The target is a DUF4258 domain-containing protein from Actinomycetes: MWHHLCYGFEVKIVRTTHFQQEQAADEITESEIALAWMRPELERESQDHPGAVVRTATVPDGSRVTVVGRSSSETLIFITTWRH

The starting binder is a nanobody, numbered sequentially along its chain: EVQLVESGGGLVQPGGSLRLSCAASGRSVSNLIIGWFRQAPGQEREFVALIIPSDGYPDYSDSAKGRFTISRDNAKNTVYLQMNSLKPEDTGVYFCAAWLEDGELSLYWGQGTQVTVSS

Folding the sequences together gives this model.
Amino acid sequence: MWHHLCYGFEVKIVRTTHFQQEQAADEITESEIALAWMRPELERESQDHPGAVVRTATVPDGSRVTVVGRSSSETLIFITTWRH
Amino acid sequence: EVQLVESGGGLVQPGGSLRLSCAASGRSVSNLIIGWFRQAPGQEREFVALIIPSDGYPDYSDSAKGRFTISRDNAKNTVYLQMNSLKPEDTGVYFCAAWLEDGELSLYWGQGTQVTVSS
């Protein structure tokens, strides 16, 4: 029983094989993915992936990065990503 | 093991100020992407401010710009949110969150600290 030592909560992040391939192809850094997910400038429901959201943000080099993810209380599944 | 502990919340009048602290352990805050988010009852969690390690420039939501300042104190391993000119709509539970790489990738959330802006 360790509830008072871990008051916060952790959301595990799972990247699909497709996400990893697209991330590598567009040379998208972990920081850029985090920025798009944590402070999106645009957010909408995905039409192609039921239950997923599409989040887009401008990253420090001025380009825009989009991340598509599906959340539950304990897991965040990253489905695809691209640089604009 | 990373832990994030928020503090500094409280009851304040409109126009007042508060400074929130997010004390980290297990990892240096200089190497983390750390942000502040808030949630009012019945509302979705909302981005407030974010600081990244590479260039150190912070990002703010439109509602926070000009009133809030996020900063990092590496010696205390703590991230602060200085909130000025507080409004009733700033009321909510404020969480810090960090993007973690510790064998596995995760997004870790602190327990939250309550901020209430009311006359």

All structures and binding effects described here are computed predictions rather than laboratory measurements.

## Trial 1: CDR2 and CDR3

Carrying aspartate 55 to serine, tryptophan 99 to phenylalanine and serine 106 to lysine, the binder is predicted to bind more weakly than its parent, the starting design, which stays. In CDR3, Phe99 keeps the target's Ile13, Ala34 and Met38 but loses its Ile33, Trp37 and Phe78. Lys106 trades a hydrogen bond to the target's Glu10 for a salt bridge, while CDR2 position 55 makes no steady contact. Either CDR3 mutation could be responsible.

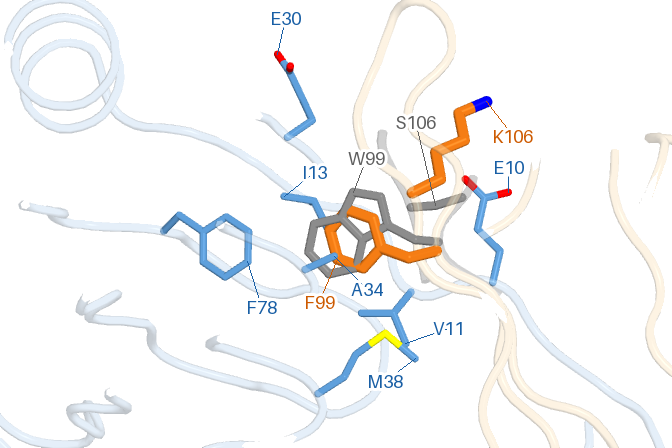
Tryptophan 99 to phenylalanine and serine 106 to lysine near target Glu10, Ile13 and Met38, with old side chains gray, new ones orange and target residues blue. Each close-up shows one of several predicted models, with close polar atoms joined by dashes; a bond that most other predictions lack is treated as absent in the text.

## Trial 2: Positions 32 and 34

With leucine 32 to tyrosine and isoleucine 34 to methionine, predicted binding is about the same, and the parent stays. Neither CDR1 position holds a steady contact with the target before or after, which may explain the indifference.

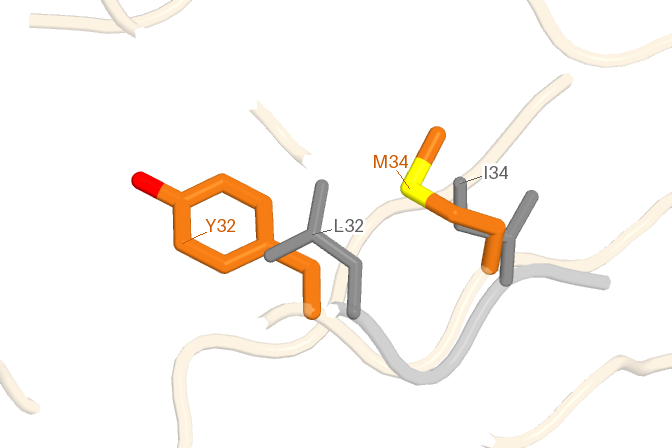
Leucine 32 to tyrosine and isoleucine 34 to methionine, with no target residue close enough to draw.

## Trial 3: Positions 106 and 107

Serine 106 to arginine and leucine 107 to alanine lower predicted affinity sharply, and no reliable complex emerges. The parent's Leu107 bonds backbone to backbone with the target's Val11 and rests against its Met38. Alanine would remove much of that nonpolar surface, while arginine may crowd Ser106's place beside target Glu10.

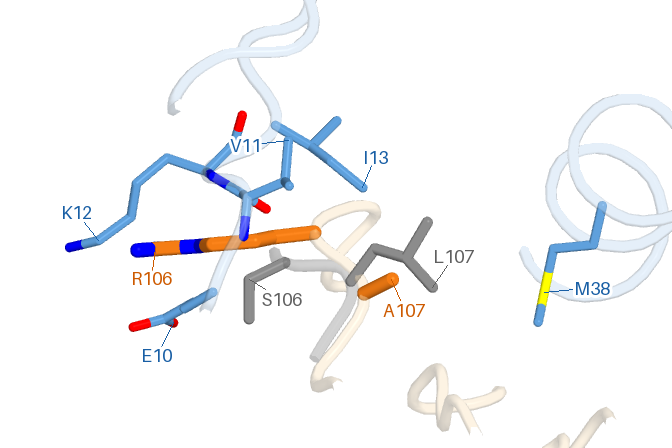
Serine 106 to arginine and leucine 107 to alanine, overlaid on the parent's pose near target Glu10, Val11 and Met38.

## Trial 4: Positions 33 and 106

For the binder carrying isoleucine 33 to leucine and serine 106 to aspartate, modelled association is strongly disfavored, and its placement is uncertain. The parent's Ile33 touches the target's Ser31. Aspartate at 106 would put a negative charge beside target Glu10, so repulsion is a plausible contributor.

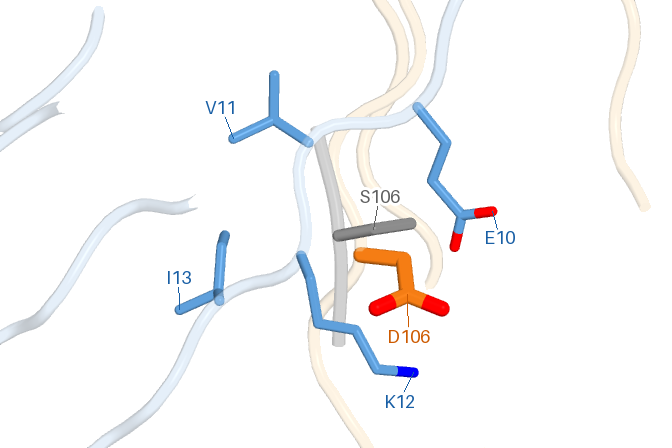
Serine 106 to aspartate near target Glu10, Val11, Lys12 and Ile13.

## Trial 5: Positions 59, 99 and 108

In the variant with aspartate 59 to alanine, tryptophan 99 to leucine and tyrosine 108 to threonine, predicted binding is far weaker, with no dependable pose. Alanine cannot keep CDR2's salt bridge to the target's Arg39. The other mutations remove rings that cover the target's hydrophobic patch around Ile13 and its Glu10, respectively.

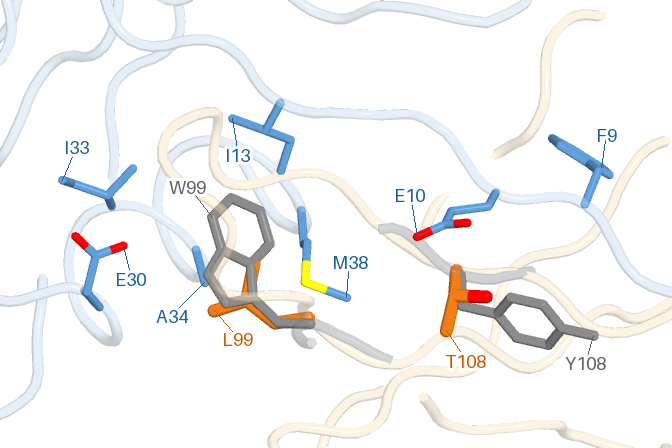
Tryptophan 99 to leucine and tyrosine 108 to threonine, overlaid on the parent's pose near target Glu10, Ile13 and Met38.

## Trial 6: Positions 35 and 106

Carrying glycine 35 to asparagine and serine 106 to valine, the binder is expected to interact far more weakly and cannot be placed reliably. Gly35, in CDR1, only grazes the target's Met38, and a side chain there may intrude. Valine lacks a hydroxyl to offer target Glu10.

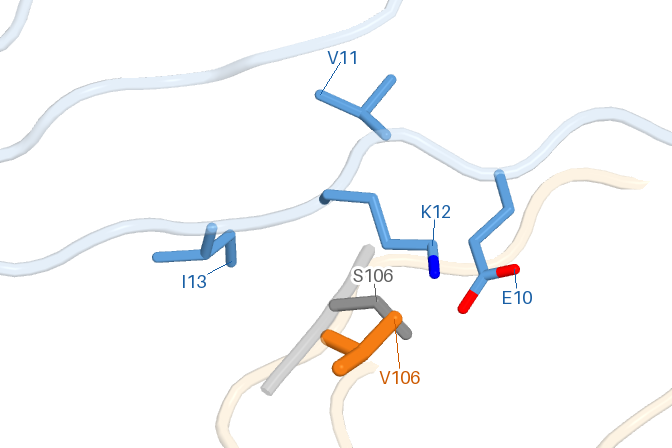
Serine 106 to valine, overlaid on the parent's pose near target Glu10 and Lys12.

## Trial 7: All three loops

With glycine 35 to asparagine, aspartate 55 to tyrosine and glutamate 101 to histidine, the binder is predicted to bind much worse. Asn35, Tyr55 and His101 touch the target's Met38, Pro60 and Glu30, respectively, and a like-charge pairing with Glu30 disappears. However, the binder's Leu50 loses target Leu35 and Met38. The new contacts may come at the expense of a well-seated hydrophobic surface.

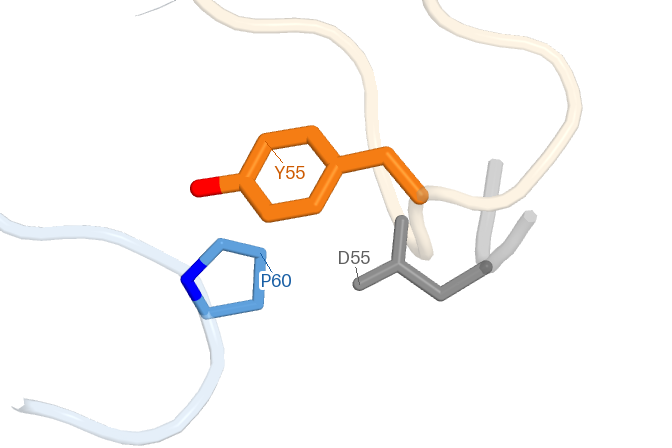
Aspartate 55 to tyrosine beside target Pro60.

## Trial 8: Positions 33, 99 and 107

Isoleucine 33 to valine, tryptophan 99 to phenylalanine and leucine 107 to isoleucine raise predicted affinity, and this variant becomes the parent. Val33 touches the target's Ala34 as well as Ser31. Phe99 again gives up target Ile33, Trp37 and Phe78, but reaches Glu30. Ile107 keeps the backbone bond to target Val11 and shifts its side-chain contact from Met38 to Ile13.

These nonpolar residues may fit better as a set. Phe99 also appeared in trial 1, so its companions evidently matter.

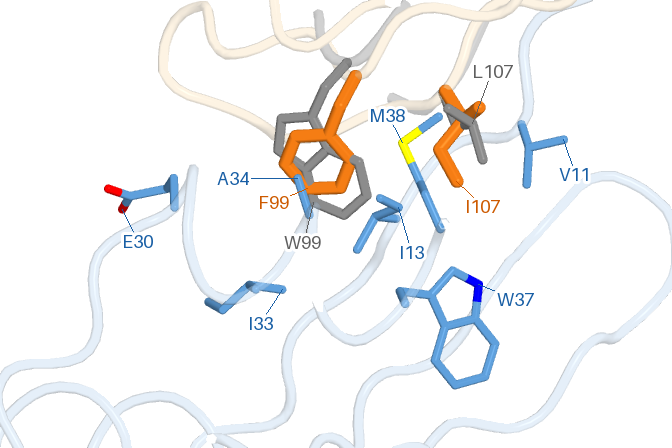
Tryptophan 99 to phenylalanine and leucine 107 to isoleucine near target Val11, Ile13, Ala34 and Met38.

## Trial 9: Positions 99, 103 and 107

For the binder carrying phenylalanine 99 to tyrosine, glycine 103 to glutamine and isoleucine 107 to tryptophan, computed association is far less favorable, and the pose is unresolved. Positions 99 and 107 both meet the target's Ile13, where a hydroxyl and a large ring may fit poorly. Replacing Gly103, which brushes target Arg15, could also restrict the loop.

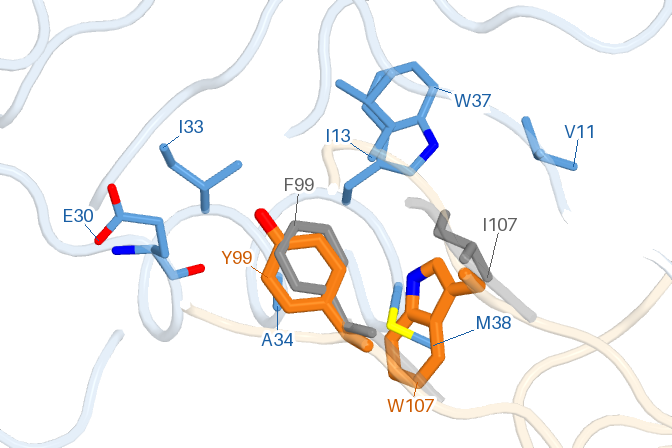
Phenylalanine 99 to tyrosine and isoleucine 107 to tryptophan, overlaid on the parent's pose near target Ile13 and Met38.

## Trial 10: Positions 59, 97 and 108

In the variant with aspartate 59 to proline, alanine 97 to aspartate and tyrosine 108 to phenylalanine, predicted binding is much weaker, without a trustworthy structure. Proline forfeits the salt bridge to target Arg39, and Asp97 would bring charge near the nonpolar target Met38. Position 108, lying along target Gly8 to Glu10, loses its hydroxyl.

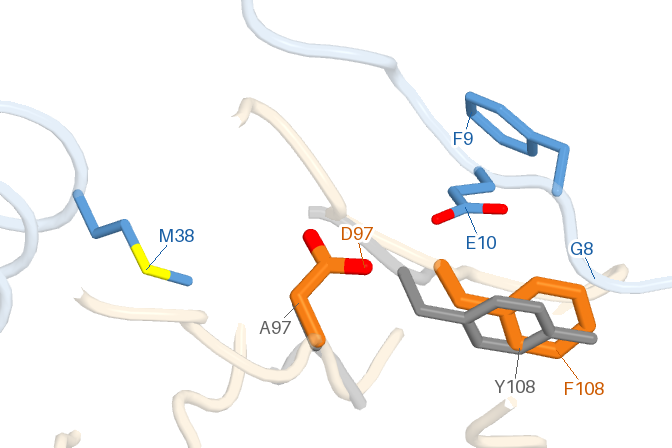
Alanine 97 to aspartate and tyrosine 108 to phenylalanine, overlaid on the parent's pose near target Phe9, Glu10 and Met38.

## Trial 11: Positions 59 and 107

Carrying aspartate 59 to leucine and isoleucine 107 to threonine, the binder forms a far weaker modelled interaction of uncertain geometry. Both mutations appear to mismatch their surroundings: a nonpolar group would face the target's charged Arg39, and a polar one its hydrophobic Ile13.

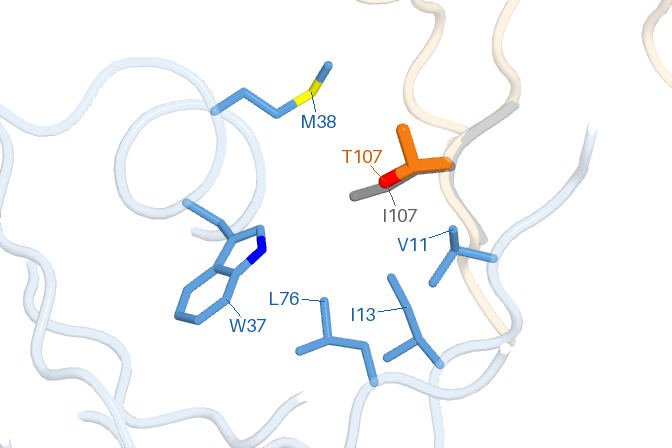
Isoleucine 107 to threonine, overlaid on the parent's pose near target Val11, Ile13 and Met38.

## Trial 12: Positions 98, 107 and 108

With alanine 98 to serine, isoleucine 107 to valine and tyrosine 108 to phenylalanine, predicted binding is much worse, and no arrangement is convincing. Ala98 has no steady target contact, and the other mutations remove only a carbon and a hydroxyl beside the target's strand. The parent's contacts do not readily explain so large a drop.

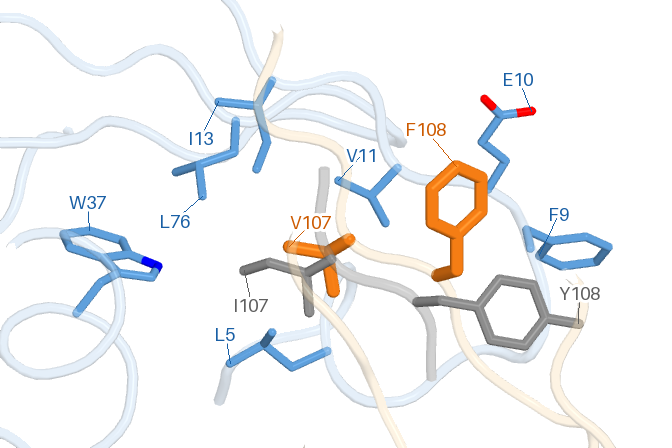
Isoleucine 107 to valine and tyrosine 108 to phenylalanine near target Phe9, Glu10, Val11 and Ile13.

## Trial 13: Positions 50, 105 and 107

Leucine 50 to tryptophan, leucine 105 to tryptophan and isoleucine 107 to tryptophan decrease predicted affinity greatly, leaving the pose in doubt. In the parent, Leu50 lies against the target's Leu35 and Arg39, while Leu105 and Ile107 pair with its backbone at Ile13 and Val11. Such large rings probably overfill these sites.

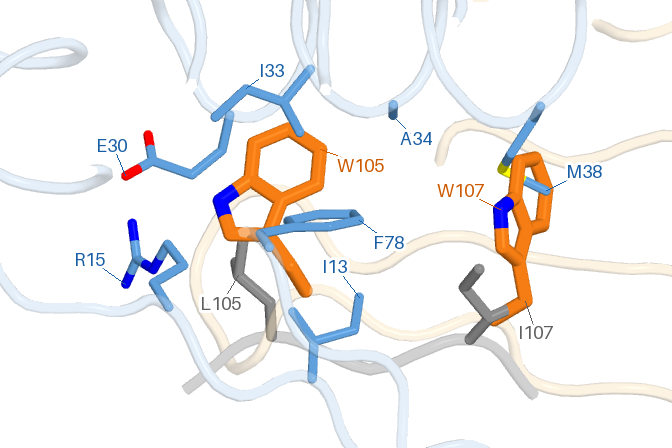
Leucine 105 and isoleucine 107 to tryptophan, overlaid on the parent's pose near target Ile13, Arg15 and Met38.

## Trial 14: Positions 30, 100 and 107

For the binder carrying serine 30 to arginine, leucine 100 to isoleucine and isoleucine 107 to methionine, predicted association is less favorable. CDR1's Arg30 makes no steady contact, and position 100 loses its faint touch on target Glu10. Met107 keeps its backbone bond but moves from target Ile13 to Met38. Although Phe99 gains target Trp37 and Phe78, the flexible methionine may support the pairing less well.

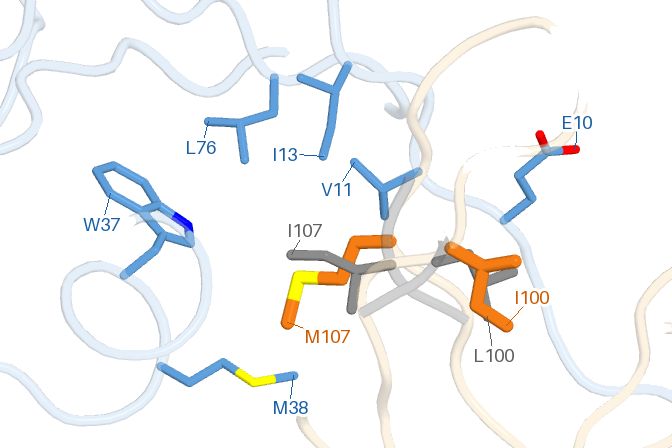
Leucine 100 to isoleucine and isoleucine 107 to methionine near target Glu10, Ile13 and Met38.

## Trial 15: Positions 33 and 98

In the variant with valine 33 to histidine and alanine 98 to tryptophan, binding is computed to be far weaker, with no reliable placement. Histidine is bulky and polar for Val33's spot against target Ser31 and Ala34. Ala98 has no steady target contact, so tryptophan might disturb the binder's own loop.

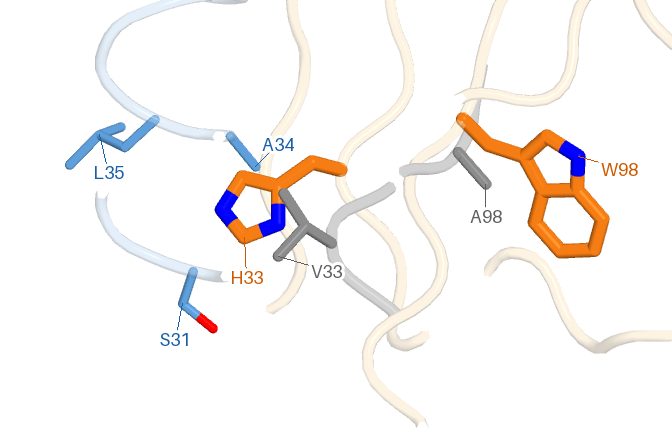
Valine 33 to histidine and alanine 98 to tryptophan near target Ser31, Ala34 and Leu35.

## Trial 16: Positions 28 and 57

Carrying serine 28 to threonine and tyrosine 57 to threonine, the binder is predicted to interact more strongly, and it becomes the parent. These CDR1 and CDR2 positions have no steady target contact before or after, so contacts do not explain the gain.

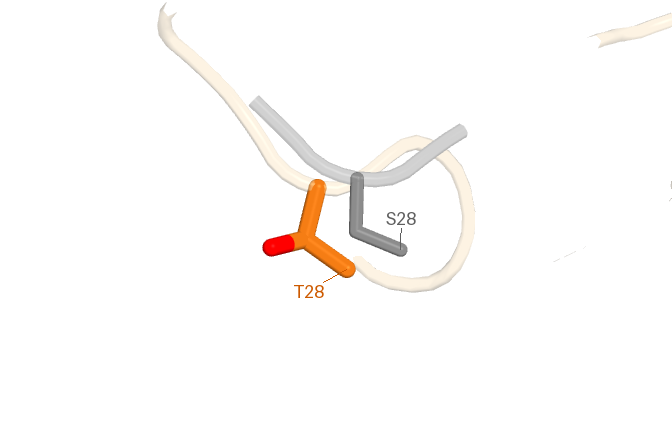
Serine 28 to threonine, with no target residue close enough to draw.

## Trial 17: Positions 100 and 107

With leucine 100 to isoleucine and isoleucine 107 to leucine, predicted binding is worse. Leu107 keeps the backbone bond to target Val11 but loses the parent's contacts with target Ile13 and Met38. This suggests that isoleucine's branching suits the site. However, Ile100 again loses its touch on target Glu10, and it could account for both this decline and that in trial 14.

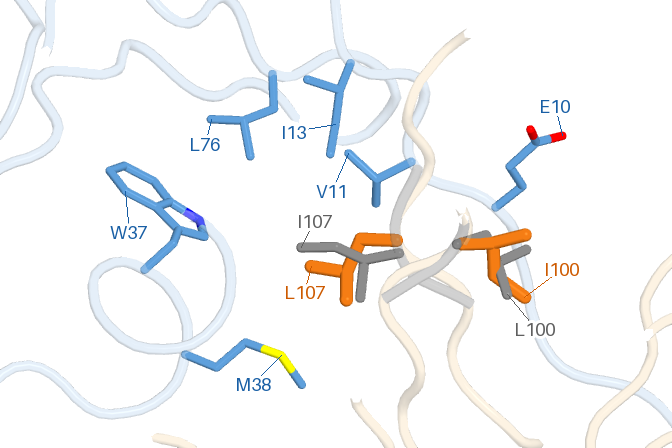
Leucine 100 to isoleucine and isoleucine 107 to leucine near target Glu10, Val11, Ile13 and Met38.

## Trial 18: Positions 105, 106 and 108

Leucine 105 to alanine, serine 106 to glycine and tyrosine 108 to glycine reduce modelled affinity steeply, and the complex is poorly defined. They strip away side chains that meet the target's Gly8, Glu10, Ile13, Arg15 and Glu30. The glycines probably also loosen the stretch of CDR3 that pairs with the target's strand.

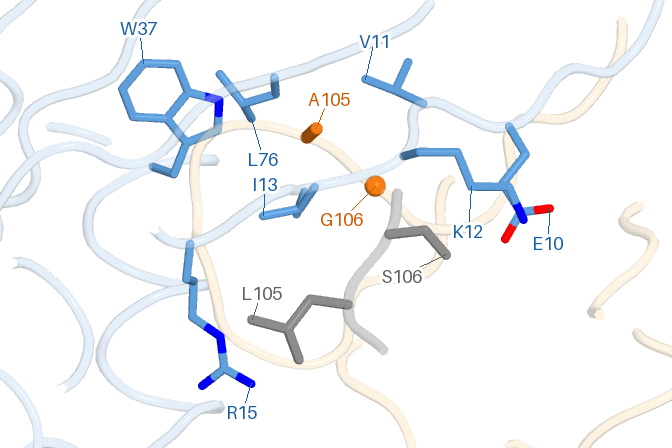
Leucine 105 to alanine and serine 106 to glycine, overlaid on the parent's pose near target Glu10, Ile13 and Arg15.

## Trial 19: Positions 30 to 32

For the binder carrying serine 30 to arginine, asparagine 31 to isoleucine and leucine 32 to tyrosine, predicted association is favored over the parent, and the mutations are kept. Arg30 and Ile31 make no steady contact, but Tyr32 now lies against the target's Glu30. The binder's Glu101 leaves that same residue, probably easing repulsion, and Val33 shifts from target Ser31 to Leu35. Tyr32 made no such contact in trial 2, so its role seems to depend on context.

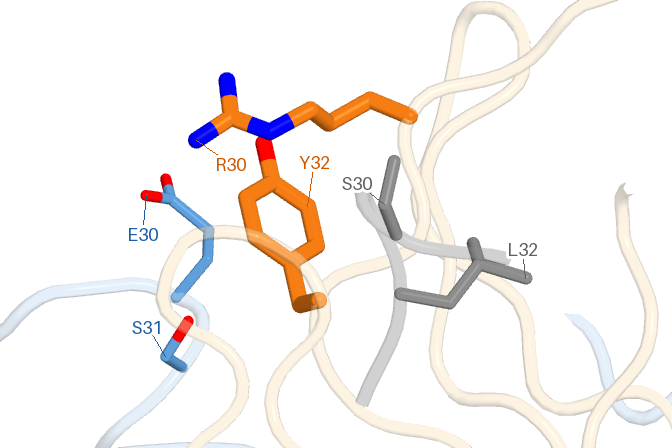
Serine 30 to arginine and leucine 32 to tyrosine near target Glu30 and Ser31.

## What the target wants

The best design combines the mutations of trials 8, 16 and 19. It has a confidently modelled interface and is predicted to bind far better than the start: EVQLVESGGGLVQPGGSLRLSCAASGRTVRIYVIGWFRQAPGQEREFVALIIPSDGTPDYSDSAKGRFTISRDNAKNTVYLQMNSLKPEDTGVYFCAAFLEDGELSIYWGQGTQVTVSS

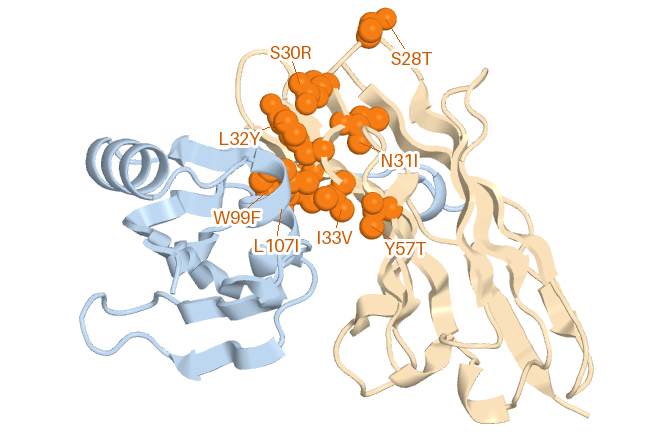
The final complex, with the target pale blue, the binder pale orange and side chains that differ from the start as orange spheres.

The predictions favor a binder that pairs with the target's strand and covers the neighboring helix. Binder Leu105, Ile107 and framework Trp109 form backbone hydrogen bonds with target Ile13, Val11 and Phe9. Between them, Ser106 and Tyr108 hydrogen-bond to target Glu10, and every variant replacing either fares worse.

The hydrophobic patch around target Ile13, Ala34, Leu35 and Met38 appears to prefer closely fitting nonpolar side chains: Val33, Leu50, Phe99 and Ile107, supported by framework Phe37. Target Arg39 is matched by the binder's negative Asp59, with framework Phe47 alongside. Target Glu30 seems better served by Tyr32 than by a nearby acid.

The predictions argue against losing Asp59, putting charge at 97 or 106, adding a side chain at 35, or making 107 small, polar or very large. Because every trial combines mutations, these preferences remain inferences about residues working together.